The starting design was a nanobody directed at a glyoxalase from Rathayibacter. It sat with its second complementarity-determining region (CDR2) against a largely hydrophobic surface, flanked by contacts from CDR1, CDR3 and the framework.

Target sequence: MAVDSIFVNLPVTDLGRSTAFYTALGWSVNPLFSNEDAACIVASEHVYAMLLVHPFFSTFTSKTIIDAKDEVQALFALSVGSREEVDQLLKRGLEAGGAEPVPVQDLGFMYSRDLEDPDGHIWEFLHMDPAAAEAGPPAS

Starting nanobody: QLQLVESGGGLVQAGGSMRLSCAASGSISTSAMGWHRQAPGKQRELVAAIFLFMLHYDDSVKGRFTISRDNTKNTVYLQMNSLKVEDTAVYYCARMRINDGEVDYWGQGTQVTVSS

Modelled complex:
Amino acid sequence: MAVDSIFVNLPVTDLGRSTAFYTALGWSVNPLFSNEDAACIVASEHVYAMLLVHPFFSTFTSKTIIDAKDEVQALFALSVGSREEVDQLLKRGLEAGGAEPVPVQDLGFMYSRDLEDPDGHIWEFLHMDPAAAEAGPPAS
Amino acid sequence: QLQLVESGGGLVQAGGSMRLSCAASGSISTSAMGWHRQAPGKQRELVAAIFLFMLHYDDSVKGRFTISRDNTKNTVYLQMNSLKVEDTAVYYCARMRINDGEVDYWGQGTQVTVSS
């Protein structure tokens, strides 16, 4: 038995706004599994963001949904194929109304940038550089 | 490879009900599953789909048809109520890719005939 895919359920306050943000990143919408209450966002073949309006999200839990502008439930890290792709995702996300809450991290062997969506949910995009990985992290 | 076998089709009078079953040879619990139909001289069309908690229905069947599944039996169902003559078609079970909705496995189909 193996894990195959991840579906990250994200509570959102404005489904249209959030859907526009994720499609601006270059991710797609599966309209068969999207409606007024939820959107199925396809980041890759095995990675999905399920955007749920708060009333619908609340049908699956009795816990309080956090305000992601002030509180954090998780950071979602995704690997991508190049430093340039990390930068392109950030450029698209910032132009679409997102934020970059922390400075870029460039450790030589790893390059990462964080993107905050309109609700405050955070995606970390990273690239492991094979040539820099052979050298290892810089000495402190 | 996944195999899908439909059953439960047949002849029914308009206004009647029928339940189709689709037995899968493997796990379908994390798959998007659907029922498609093809009426004589028409293109095959999606009727209903299920993925996790998300359900989709074509407007022509909404409120009359219900898709469901039993993951312990690897089986998908289509409950068809208030049947109309225009529901006459061959009904196919399908596994669909979540990213684009394309079908990667089809069943052989089961005939549903609704008489007036």

Residues are numbered sequentially along each chain. The binder's Ala32, Ala49, Phe51 and Met54 gathered around target Phe33, while its Leu46 and His56 lay against target Leu32. All structures and effects on binding were computed with a model, and none was measured. Each mutant was made from, and compared with, the best design so far, called the incumbent.

## Aspartate at 53

The first mutant had aspartate in place of Phe53, a CDR2 residue resting against the target's Met50, Leu52, Phe56 and Phe60. It came out behind in the prediction. No reliable pose emerged, but a charge was probably a poor match for this oily patch.

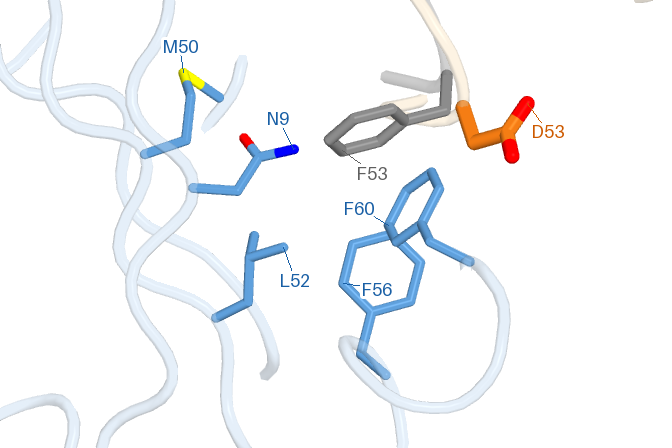
Aspartate (orange) in place of Phe53 (gray), with target Met50, Leu52, Phe56 and Phe60 (blue). Throughout, dashed lines are the polar contacts of just the one model drawn; a bond that most other predictions lack is treated as absent in the text.

## Valine at 50

Valine was put in place of Ile50, which only grazed target Phe33 from CDR2. Predicted binding was essentially unchanged, and the incumbent stayed. Valine made the same marginal contact, suggesting that the extra carbon had contributed little.

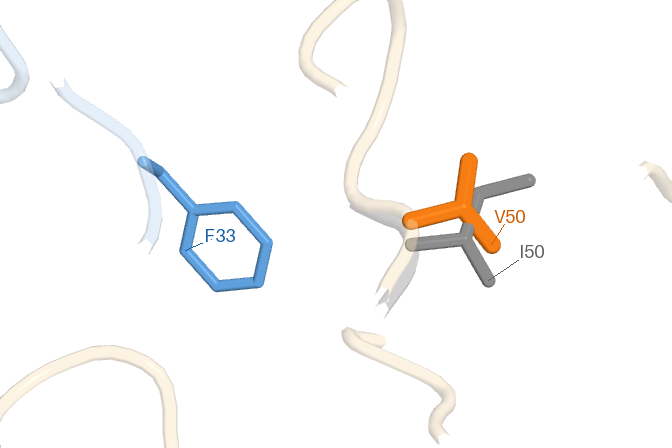
Valine in place of Ile50, beside target Phe33.

## Threonine at 51

Threonine went in place of Phe51, whose ring in CDR2 met the target's Phe7 and Phe33. The replacement was expected to reduce affinity greatly. The mutant could not be placed with confidence; a small polar side chain presumably covered the two aromatic rings poorly.

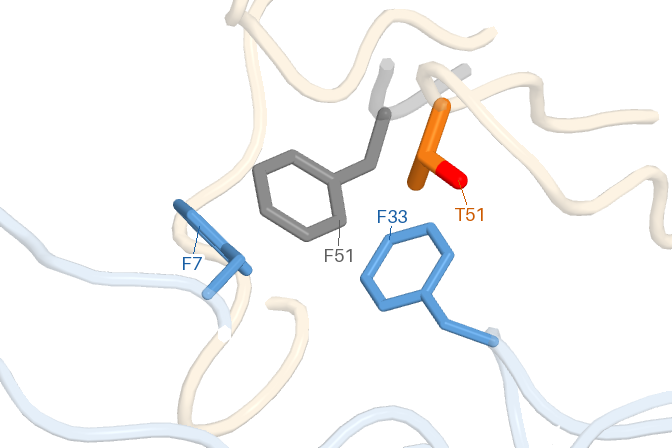
Threonine in place of Phe51, with target Phe7 and Phe33.

## Valine at 53

Valine in place of Phe53 offered a smaller hydrophobic group to the target's Met50, Leu52, Phe56 and Phe60. Predicted binding was weaker, and the pose was uncertain. Taken with the aspartate result, this suggested that the patch needed size or aromatic character as well as hydrophobicity.

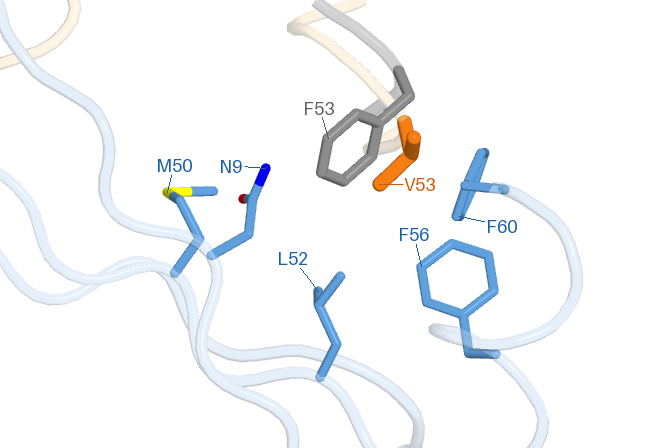
Valine in place of Phe53, with target Met50, Leu52, Phe56 and Phe60.

## Asparagine at 101

In CDR3, asparagine was put in place of Gly101, which scarcely reached the target's Asn30 and Leu32. The mutant came out ahead in the prediction and became the incumbent. Asparagine hydrogen-bonded to target Asn30 and leaned on target Leu32, which probably explained the gain. The binder's Ile98 also traded contact with target Phe7 for target Phe33.

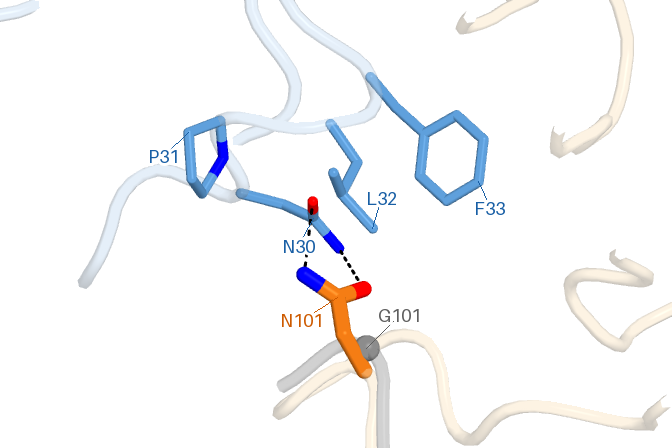
Asparagine in place of Gly101, with target Asn30 and Leu32.

## Arginine at 101

Arginine in place of Asn101 exchanged the side chain that engaged target Asn30 and Leu32 for a long, charged one. It was predicted to bind worse. Arginine lay along the target's Asn30, Pro31 and Leu32, but the wider contact apparently did not repay the lost hydrogen bond.

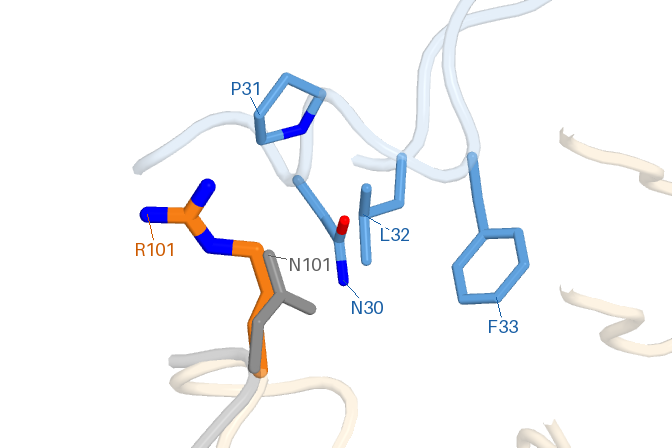
Arginine in place of Asn101, with target Asn30, Pro31 and Leu32.

## Tyrosine at 51

Tyrosine in place of Phe51 added a hydroxyl to the ring touching target Phe7 and Phe33. This was expected to hurt binding. Tyrosine kept both partners and reached target Met50, which the binder's Phe53 ceased to touch. The hydroxyl may have crowded the neighboring packing.

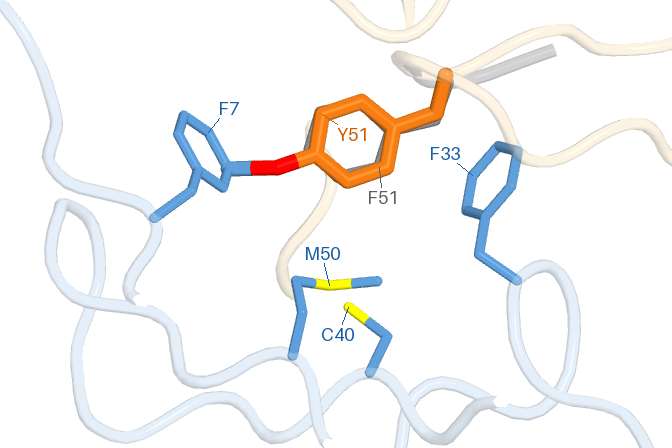
Tyrosine in place of Phe51, with target Phe7, Phe33 and Met50.

## Tryptophan at 101

Tryptophan was tried in place of Asn101, the hydrogen-bond partner of target Asn30 and neighbor of target Leu32. Predicted binding was much weaker. Like arginine, it touched the target's Asn30, Pro31 and Leu32 without the hydrogen bond, and its rigid bulk was perhaps harder still to accommodate.

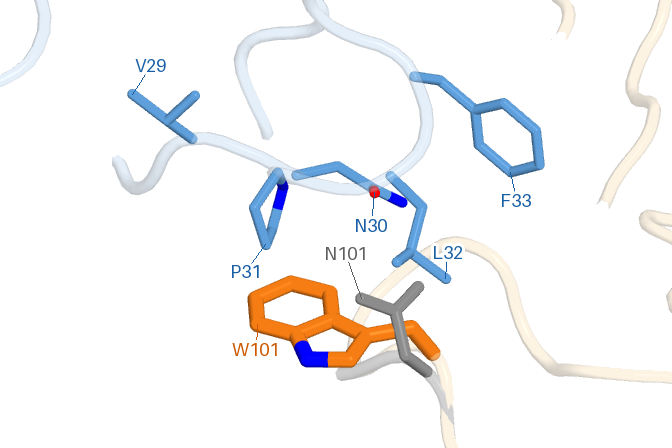
Tryptophan in place of Asn101, with target Asn30, Pro31 and Leu32.

## Phenylalanine at 49

This mutant carried phenylalanine in place of Ala49, whose methyl group met target Phe33 from CDR2. It fell far behind in the prediction. The ring touched target Leu32 and Phe33, but the binder's Leu46 lost target Leu32 and its Phe53 lost target Met50. Although binder Ile98 regained target Phe7, the added bulk seemed to have unsettled the fit.

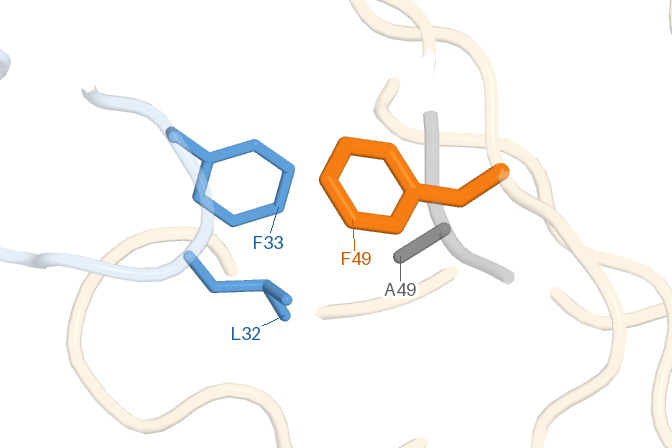
Phenylalanine in place of Ala49, with target Leu32 and Phe33.

## Threonine at 98

Threonine went in place of Ile98, a CDR3 residue that touched the target's Phe33, Cys40 and Tyr48 and hydrogen-bonded through its backbone to target Asn30. The prediction was about level, so isoleucine stayed. Only the backbone bond and the contact with target Tyr48 survived, implying that the other packing was dispensable.

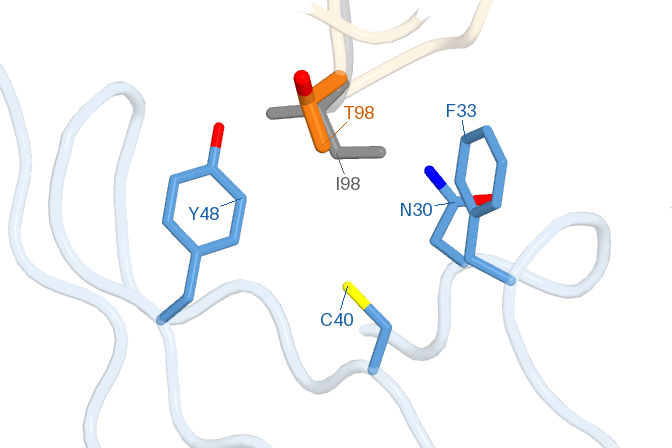
Threonine in place of Ile98, with target Asn30, Phe33, Cys40 and Tyr48.

## Valine at 52

Valine in place of the binder's Leu52 shortened a CDR2 side chain lying on target Phe7. Expected affinity hardly moved, and leucine was retained. Valine had no persistent contact with the target, so this position appeared to matter little.

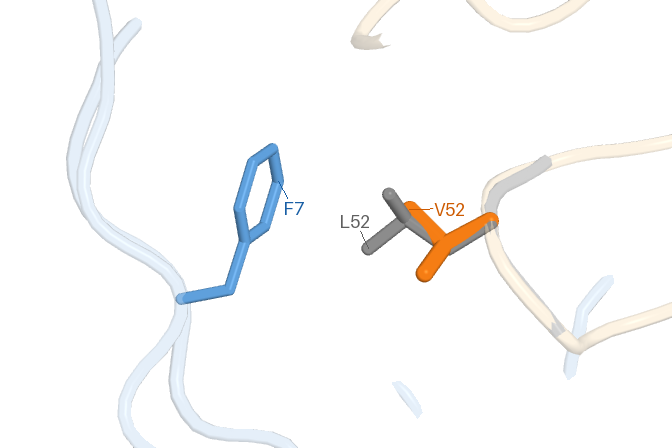
Valine in place of binder Leu52, beside target Phe7.

## Threonine at 99

Threonine was put in place of Asn99, which only brushed the target's Val42, Glu45 and Tyr48 from CDR3. The replacement was expected to enhance affinity and joined Asn101 in the incumbent. Threonine settled against target Val42, its methyl group probably suiting that nonpolar neighbor better than an amide had.

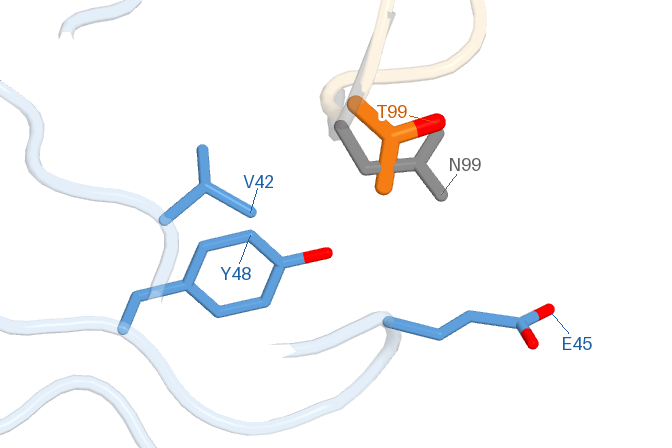
Threonine in place of Asn99, with target Val42, Glu45 and Tyr48.

## Aspartate at 49

Aspartate in place of Ala49 changed the side chain beside target Phe33 to an acidic one. The mutant was predicted to bind far worse. Aspartate merely skimmed target Leu32 and Phe33, and binder Phe53 lost target Met50, although CDR3 picked up target Phe7 and Tyr48. Stripping water from a carboxylate in such nonpolar surroundings was the likely cost.

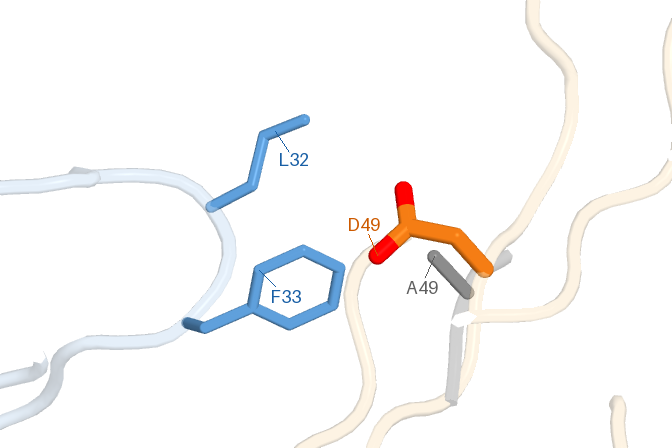
Aspartate in place of Ala49, with target Leu32 and Phe33.

## Isoleucine at 51

Isoleucine was tried in place of Phe51, the aromatic partner of target Phe7 and Phe33. Predicted binding held steady, and the incumbent stood. Isoleucine kept both contacts, while binder Ile98 shifted from target Phe33 to target Phe7. Set beside threonine and tyrosine, it suggested that nonpolar bulk mattered here more than a ring.

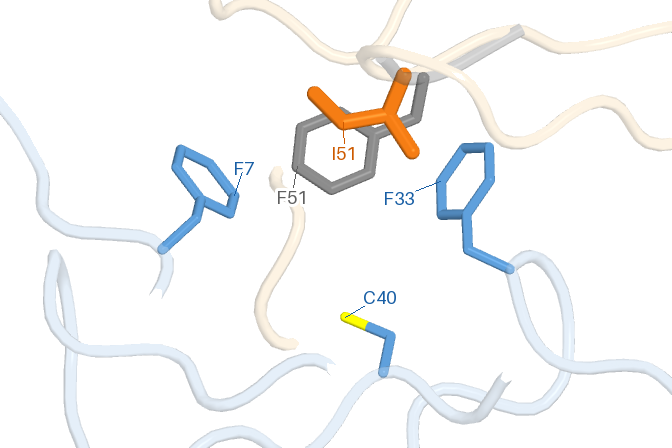
Isoleucine in place of Phe51, with target Phe7, Phe33 and Cys40.

## Lysine at 32

In CDR1, lysine went in place of Ala32, another neighbor of target Phe33. This was expected to hurt binding severely. With no dependable pose, the cause remained uncertain, but a long, charged chain plausibly could not fit where a methyl group had.

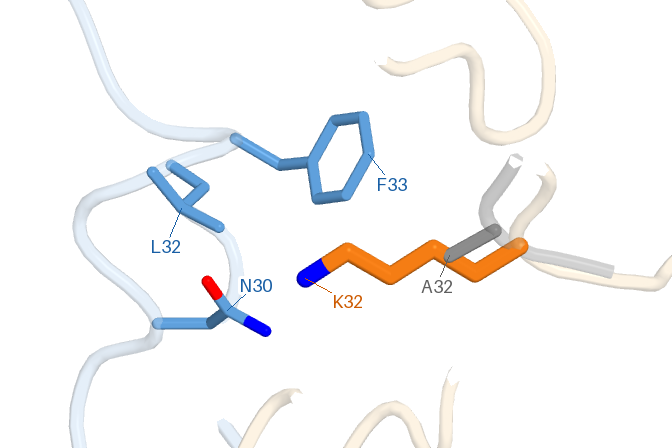
Lysine in place of binder Ala32, with target Asn30, Leu32 and Phe33.

## Arginine at 98

Arginine was put in place of Ile98, which now touched target Phe33 and Tyr48 and held its backbone bond to target Asn30. Predicted binding was stronger, and the mutant became the incumbent. Arginine preserved that bond and lay against target Phe7 and Tyr48. It also formed a salt bridge with target Asp4 and hydrogen bonds to the target's Ser5, Tyr48 and Glu45 backbone. Its long chain and charged tip probably gave access to polar partners that neither isoleucine nor threonine had engaged.

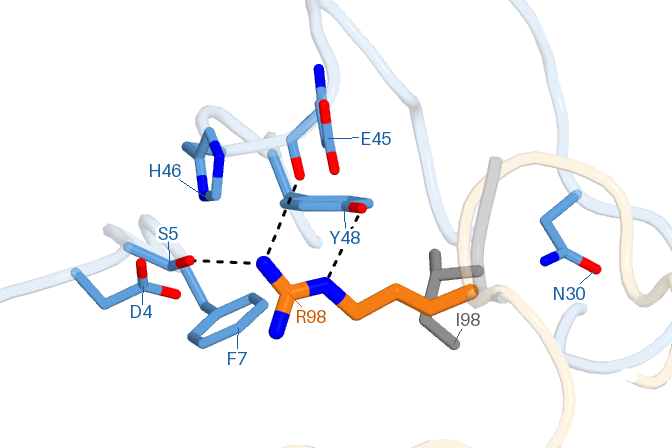
Arginine in place of Ile98, with target Asp4, Ser5, Phe7, Asn30, Glu45 and Tyr48.

## The resulting design

The best design overall carried arginine in place of Ile98, threonine in place of Asn99 and asparagine in place of Gly101, all in CDR3. It was predicted to bind far better than the starting nanobody.

Final nanobody: QLQLVESGGGLVQAGGSMRLSCAASGSISTSAMGWHRQAPGKQRELVAAIFLFMLHYDDSVKGRFTISRDNTKNTVYLQMNSLKVEDTAVYYCARMRRTDNEVDYWGQGTQVTVSS

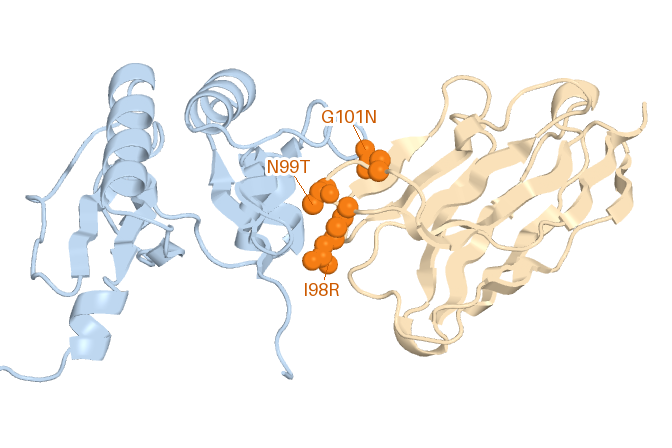
The final complex, with the target pale blue, the binder pale orange and the replaced side chains as orange spheres.

For this target, the predictions favored a hydrophobic core supported by well-matched polar contacts. In the core, binder position 51 called for a sizable nonpolar side chain, phenylalanine or isoleucine, against target Phe7 and Phe33. Position 53 did best with phenylalanine against the target's Met50, Leu52, Phe56 and Phe60, and positions 32 and 49 with alanine beside target Phe33. Binder positions 50 and 52 tolerated shortening to valine.

In CDR3, the predictions favored arginine at 98 for the polar cluster around target Asp4, threonine at 99 for target Val42, and a compact hydrogen-bonding asparagine at 101 for target Asn30. They disfavored charge in the core, added bulk at 32 or 49, hydroxyl-bearing side chains at 51, smaller ones at 53, and large residues at 101 that gained contact while giving up the hydrogen bond.